# A nanobody against a Flavobacteriaceae STAS/SEC14 domain-containing protein

The nanobody covered a largely hydrophobic, helical surface of this STAS/SEC14 domain-containing protein, bordered by charged side chains and loops. All structures and binding effects here were computed and would need experimental confirmation.

Target: MSKHVILDFAKITIQECFMIEEINKGVHLTPKHHKTLGKVCSKYFSSTPFIIISHRINSYSVDPIVHKKASENKNLMGFAVVASAPVARANAELEKLFLKKPFEIFETLNEAILWGEEIINTSSDTAT

Starting nanobody: EVQLVESGGGLVQAGGSLRLSCVASGITLSGRILAWYRQPPGNERDWVATIVGSRLGYADSVKGRFTVSRDNAKNTLYLQMNSLEPEDTATYYCWDFGLDIWGQGTLVTVSS

Modelled complex:
């Protein structure tokens, strides 16, 4: 079962442990947008471990400080970027440097989902 | 004590150039993740440029006009700003990602 949230700058899909973000074309993602996304996270995940998947079907940019702020969320276990174009993948590699969480780049949504499931399951299996 | 101090701001005509400096004390800038941000009057801080080792990133609004660089011998971060536009008017800040510290800012005013 998935839930859908429409924001003026993004479409969000909440599905199991995933927050799948599709940011609108031409948006420059700022700390203000991050605060709005954080309210969505709090509503649906609260204290539950979760994965963000940035599904980059549109071209947009991210202020690096957004990733630094996201690193402060104890429940964020991983961040996946789904992008196929080589330039888009190279840009995401630079973004990776600003997130102090597992961060990976995939060509397909299915790959990102499998990766995120592994992270969540591994955290559970180490029995903290 | 770790400090970042920006300088080089001022009044310039549209089309002109300025070079901003950010001098660090208490830390060595080599190998650090560093950025320039700017805050236009009445607005929030906006990302301008990032340097990590030899890798550079720029906001779309400044690509081709601004260049970020670092001189490790002088422990200084630079922002070369060319083809300045009135929309570039802002207070410019340098930022160290690892320590989450900012300089005091240097004001750039671009007149039309």
């Amino acid at each position: 079962m998935s839930k859908h949230v429409i924001l003026d700058f993004a479409k969000i899909t909440i599905q199991e442990c995933f927050m799948i973000e599709e940011i609108n074309k031409g948006v420059h993602l700022t700390p203000k947008h991050h605060k709005t996304l954080g309210k969505v996270c709090s509503k649906y995940f609260s204290s539950t471990p979760f994965i963000i998947i940035s599904h980059r079907i549109n071209s947009y940019s991210v202020d690096p400080i957004v990733h630094k702020k996201a690193s402060e969320n104890k429940n964020l276990m991983g961040f996946a970027v789904v992008a196929s174009a080589p330039v888009a993948r190279a840009n995401a590699e630079l973004e990776k440097l600003f997130l102090k969480k597992p961060f990976e780049i995939f060509e397909t949504l299915n790959e990102a989902i499998l990766w995120g499931e592994e992270i969540i399951n591994t955290s559970s299996d180490t029995a903290t | 004590e770790v400090q970042l101090v920006e300088s080089g701001g001022g009044l310039v005509q549209a089309g002109g150039s300025l070079r901003l400096s950010c001098v660090a004390s208490g830390i060595t800038l080599s190998g650090r993740i560093l950025a320039w941000y700017r805050q236009p009057p009445g607005n929030e801080r906006d990302w301008v440029a990032t340097i990590v080792g030899s890798r550079l990133g720029y906001a779309d609004s400044v690509k081709g006009r601004f260049t970020v660089s670092r001189d490790n011998a002088k422990n200084t971060l630079y922002l070369q700003m060319n083809s300045l536009e009135p929309e570039d008017t802002a207070t410019y800040y340098c930022w160290d990602f690892g320590l989450d510290i900012w300089g005091q800012g240097t004001l750039v005013t671009v007149s039309s």

Numbering runs sequentially along each chain, without an antibody numbering scheme. Initially, the nanobody's CDR1 and CDR2 loops met target Leu94, Leu97 and Phe98, while CDR3 lay against target Ile65, Lys68, Phe98 and Lys100. Its framework contributed Tyr37, Trp47 and Trp102 around target Asp63, Pro64 and Ile65.

Every substitution was in the nanobody, and each mutant was compared with the parent, the best design up to that point.

## 1. Leu56→Tyr, Gly57→Val and Asp100→Ser

This triple mutant scored far below the parent. CDR2 residues Leu56 and Gly57 had grazed target Leu94, and CDR3 Asp100 had rested against target Lys68. Serine removed a favorable charge pairing while CDR2 gained bulk, but with no reliable pose the effects could not be separated.

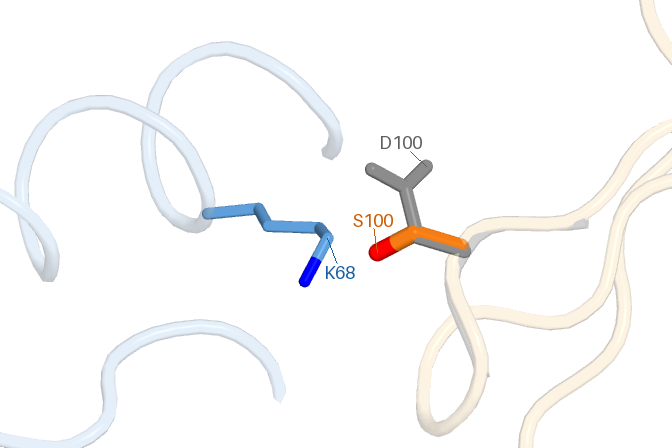
Asp100→Ser near target Lys68, with the mutant laid onto the parent's pose (old side chain gray, new orange, target residues blue). These views use one predicted model apiece and draw its polar contacts as dashes; the discussion ignores those that don't recur across predictions.

## 2. Ile33→Thr

Ile33→Thr in CDR1 was predicted to impair binding. Isoleucine had packed against target Phe98, and the smaller, more polar threonine was probably a poorer partner for that ring, although its placement was uncertain.

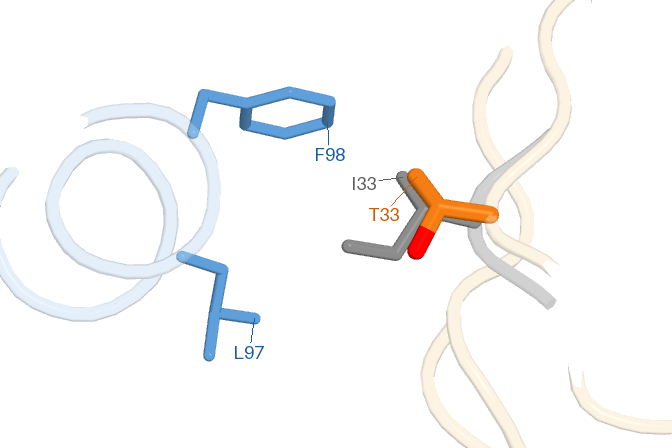
Ile33→Thr beside target Leu97 and Phe98.

## 3. Gly57→Leu, Trp95→Leu and Phe97→Val

Together, these substitutions underperformed badly in silico. In CDR3, Trp95 had spanned target Ile65, Lys68 and Phe98, and Phe97 had touched target Lys68, Phe98 and Lys100. Both rings were lost as a side chain appeared at position 57, near target Leu94. Any of these changes might explain why no convincing complex emerged.

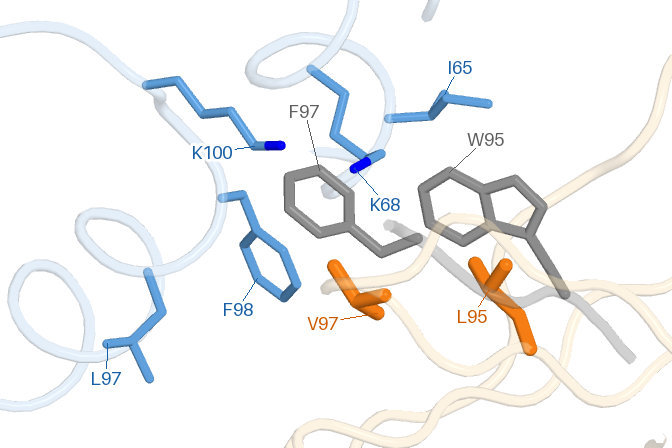
Phe97→Val and Trp95→Leu with target Ile65, Lys68, Leu97, Phe98 and Lys100.

## 4. Phe97→Val

On its own, Phe97→Val scored below the parent. Valine offered less surface than the ring that had reached target Lys68, Phe98 and Lys100. That may have mattered in this background, but the pose was too uncertain to tell.

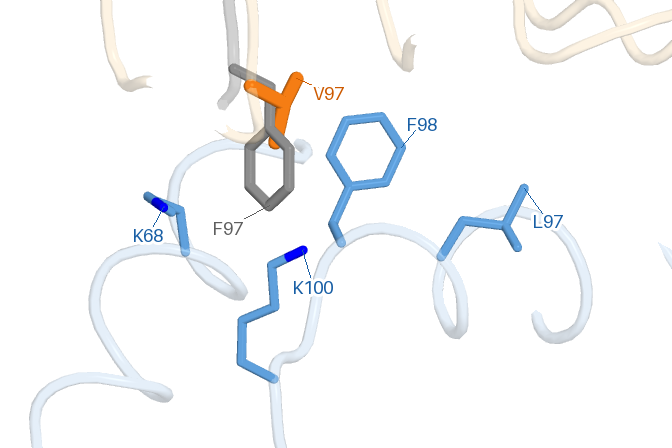
Phe97→Val near target Lys68, Leu97, Phe98 and Lys100.

## 5. Val52→Ala

The CDR2 substitution Val52→Ala was predicted to improve binding. Valine had packed against target Leu97, whereas alanine only brushed it. Since less contact did better, the branched side chain may have been crowding the helix. Ala52 was carried forward.

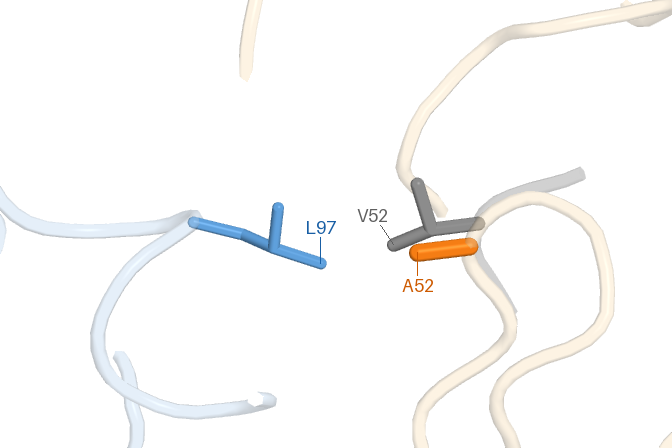
Val52→Ala opposite target Leu97.

## 6. Arg55→Met

Replacing CDR2 Arg55 with methionine gave a mutant that outperformed the parent in silico. Arginine had lain against target Leu94; methionine kept that contact and added target Glu93. A flexible, uncharged chain plausibly suited the leucine and the aliphatic part of the glutamate. This became the parent.

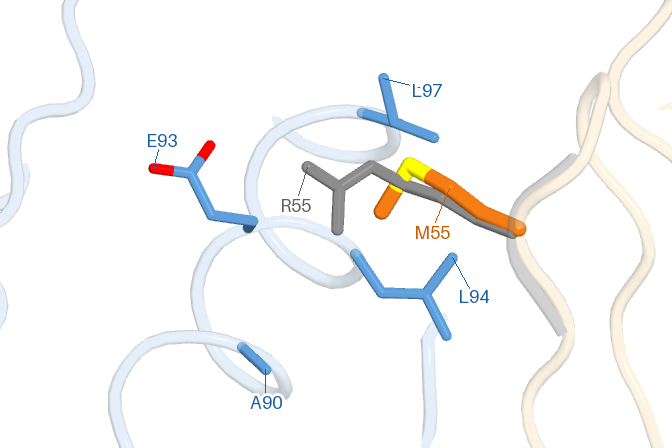
Arg55→Met with target Ala90, Glu93, Leu94 and Leu97.

## 7. Ile33→Asn, Leu56→Phe and Phe97→Ser

The combination scored below the parent. Asn33 still touched target Phe98 and gained a hydrogen bond to the backbone of target Leu97, while Phe56, like leucine, only skimmed target Leu94. Ser97 retained target Phe98 but lost both lysines, and framework Trp47 left target Asp63. The new bond and some extra CDR2 packing apparently did not compensate.

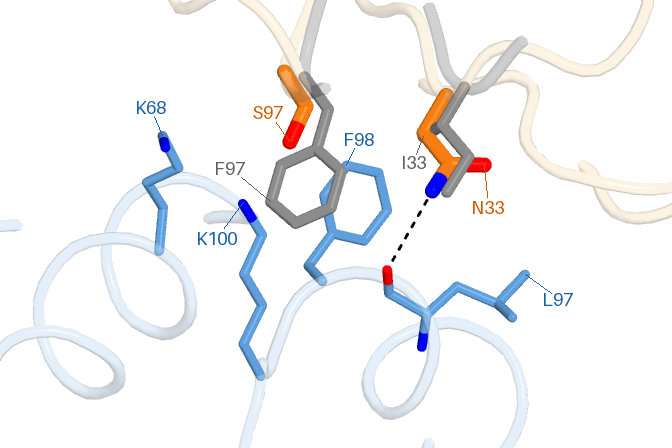
Phe97→Ser and Ile33→Asn near target Lys68, Leu97, Phe98 and Lys100.

## 8. Met55→Tyr

Met55→Tyr was predicted to impair binding severely. Methionine had fitted against target Glu93 and Leu94, and tyrosine yielded no dependable pose. Perhaps a rigid ring could not follow the helix surface as arginine and methionine had.

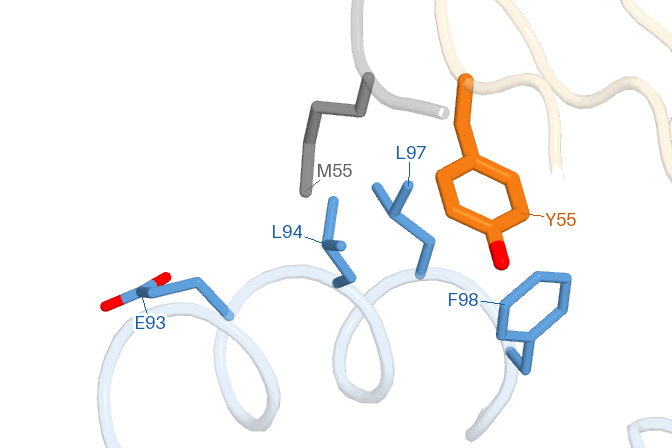
Met55→Tyr beside target Glu93, Leu94, Leu97 and Phe98.

## 9. Phe97→Val

In the parent carrying Ala52 and Met55, Phe97→Val scored about level and was not kept. Valine gave up packing on target Lys68 and Lys100, retained target Phe98, and hydrogen-bonded to Lys68 through its backbone. Nanobody Trp47 and Met55 gained target Leu94 and Leu97, respectively, while Ile33 lost target Phe98. Gains and losses seemed to cancel.

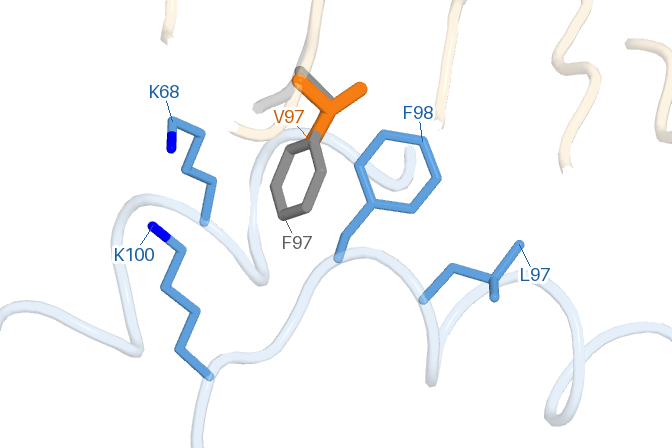
Phe97→Val with target Lys68, Leu97, Phe98 and Lys100.

## 10. Gly53→Asp, Leu56→Asp and Phe97→Val

This mutant outperformed the parent in silico, and all three substitutions were carried forward. Val97 again touched target Phe98 and made its backbone bond to target Lys68. Trp47 reached target Leu94, Ile33 left target Phe98, and framework Asp46 gained a hydrogen bond to target His28, despite approaching the like-charged target Asp63.

Since valine alone had been neutral, one or both CDR2 aspartates presumably helped. Their contacts did not explain how: position 53 made no persistent contact, and position 56 still only grazed target Leu94.

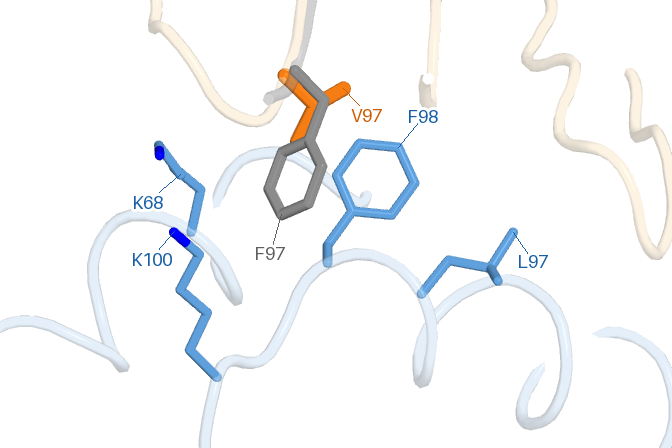
Phe97→Val facing target Lys68, Leu97, Phe98 and Lys100.

## 11. Ile33→Val, Thr50→Asn and Gly57→Tyr

These three substitutions were predicted to impair binding greatly. In the parent, Ile33 touched target Leu97, CDR2 Thr50 packed against target Leu94 and Phe98, and Gly57 lay at the edge of Leu94. Reduced hydrophobic packing or bulk at position 57 could have been responsible, but no credible pose was available to distinguish them.

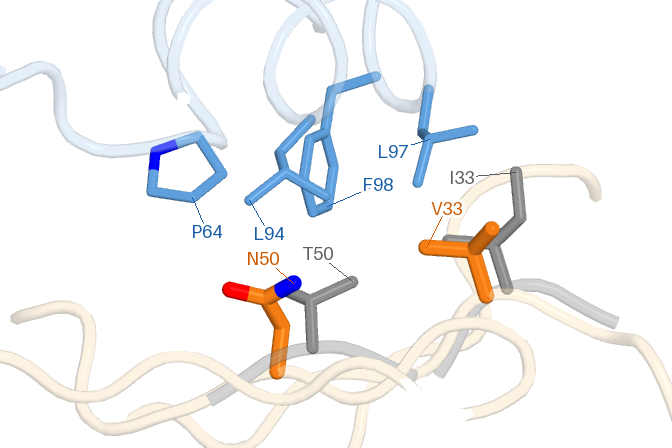
Thr50→Asn and Ile33→Val with target Pro64, Leu94, Leu97 and Phe98.

## 12. Val97→Glu

Val97→Glu scored far below the parent. Glutamate preserved valine's contacts and added salt bridges to target Lys68 and Lys100. However, framework Tyr37 lost its hydrogen bond to the backbone of target Ile65, and Asp46 lost its bond to target His28. Exposed salt bridges often repay little of their desolvation cost, and these may have drawn the framework out of position.

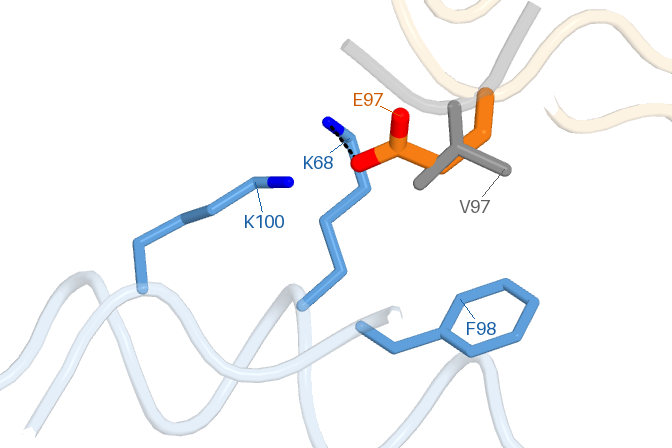
Val97→Glu with target Lys68, Phe98 and Lys100.

## 13. Ala52→Met

With methionine at position 52, the nanobody underperformed by a wide margin in silico. Alanine had packed against target Leu97; methionine met target Leu94 instead, and the bond from Asp46 to target His28 disappeared. As with valine, the space here appeared to favor something smaller.

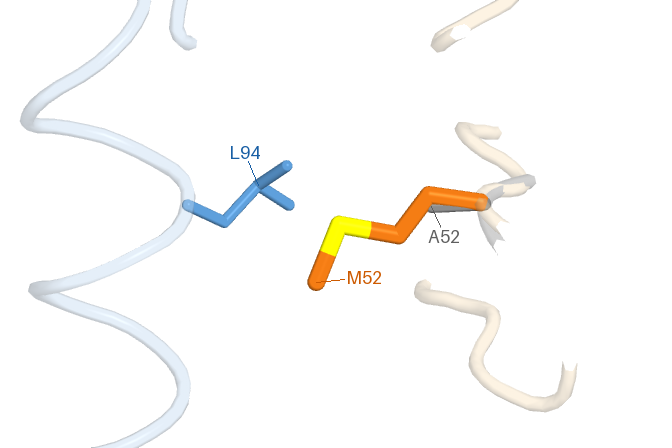
Ala52→Met near target Leu94, with the parent laid onto the mutant's pose.

## 14. Val97→Phe

The reversion Val97→Phe was predicted to impair binding markedly. The ring recovered its packing on target Lys68, Phe98 and Lys100, but the backbone bond to Lys68 was lost. Ile33 shifted from target Leu97 to Phe98, and Asp46 released target His28. Valine's value thus depended on context: it was detrimental initially, neutral later, and preferred alongside the CDR2 aspartates.

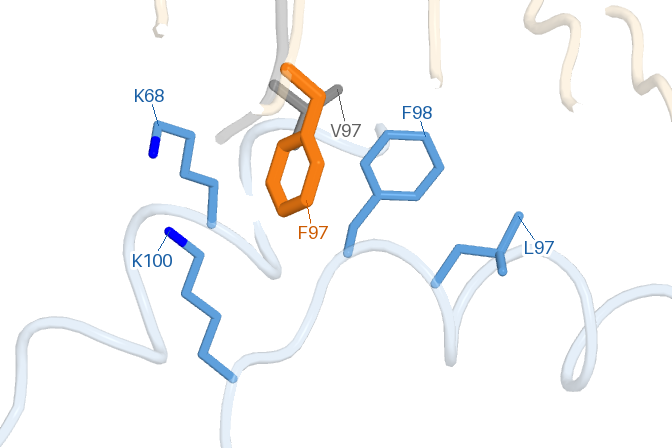
Val97→Phe against target Lys68, Leu97, Phe98 and Lys100.

## 15. Gly57→Val

Gly57→Val alone scored far below the parent. Glycine had made only glancing contact with target Leu94, yet valine left no trustworthy pose. CDR2 may have needed glycine's small size or backbone freedom, consistent with the poor predictions for every combination that replaced it.

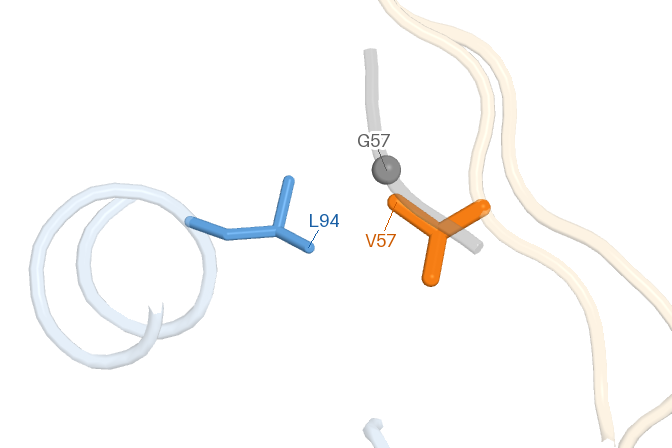
Gly57→Val near target Leu94.

## 16. Thr50→Ile, Ser54→Ala and Gly98→Tyr

This set underperformed heavily in silico. Ile50 kept target Phe98 but exchanged target Leu94 for Leu97, and CDR2 Ala54 lost serine's faint contact with that leucine. In CDR3, Tyr98 packed against target Lys100, while the backbone bonds from nanobody positions 97 and 98 to target Lys68 both vanished. Trp47 also left target Leu94. Disturbing CDR3 was a plausible cause, though no substitution was isolated.

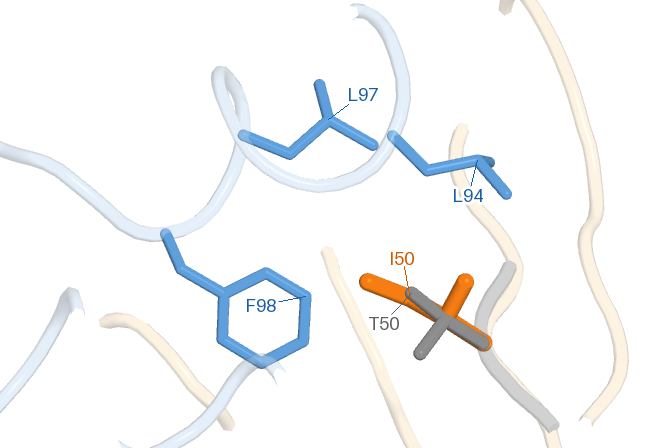
Thr50→Ile with target Leu94, Leu97 and Phe98.

## 17. Trp95→Val

Trp95→Val was predicted to impair binding sharply. The indole had bridged target Ile65, Lys68 and Phe98, whereas valine made no lasting contact. Nanobody Asp100 and Asp46 also lost target Lys68 and His28, respectively, suggesting that the tryptophan helped seat the wider interface.

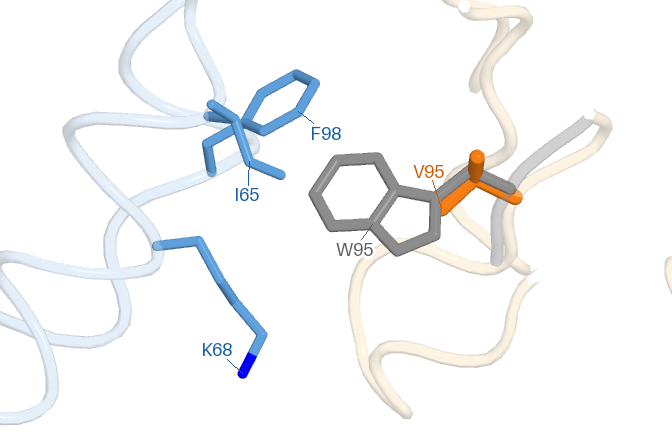
Trp95→Val opposite target Ile65, Lys68 and Phe98.

## What the target favors

The best design was mutant 10, carrying Val52→Ala, Gly53→Asp, Arg55→Met, Leu56→Asp and Phe97→Val. It scored far above the starting nanobody, with a confidently modelled interface.

Final nanobody: EVQLVESGGGLVQAGGSLRLSCVASGITLSGRILAWYRQPPGNERDWVATIADSMDGYADSVKGRFTVSRDNAKNTLYLQMNSLEPEDTATYYCWDVGLDIWGQGTLVTVSS

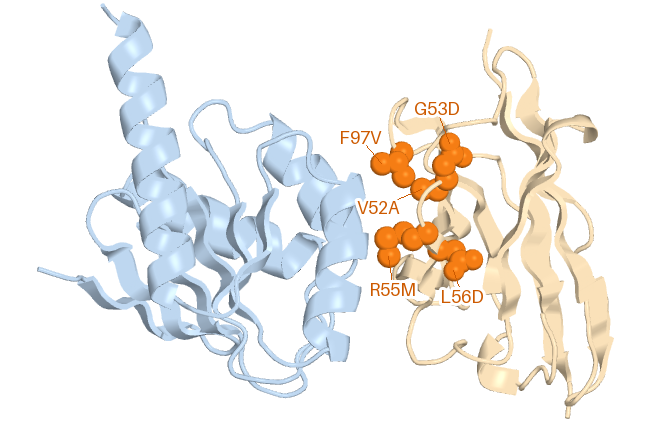
The final complex, with the target pale blue, the nanobody pale orange and side chains differing from the start as orange spheres.

The predictions favored a large aromatic at nanobody position 95, spanning target Ile65, Lys68 and Phe98. Beside it, Val97 and Gly98 offered their backbones to target Lys68, with valine preferred only in the background containing Asp53 and Asp56. Along target Glu93, Leu94, Leu97 and Phe98, the favored nanobody residues were hydrophobic Ile33, compact Thr50, small Ala52 and flexible Met55. Framework Tyr37, Asp46, Trp47 and Trp102 completed the interface around target His28 and Asp63 to Ile65, although none was varied.

The predictions argued against shrinking nanobody Trp95, making position 33 polar, enlarging position 52, putting tyrosine at 55, replacing Gly57, or pairing the target's lysines with a glutamate at 97.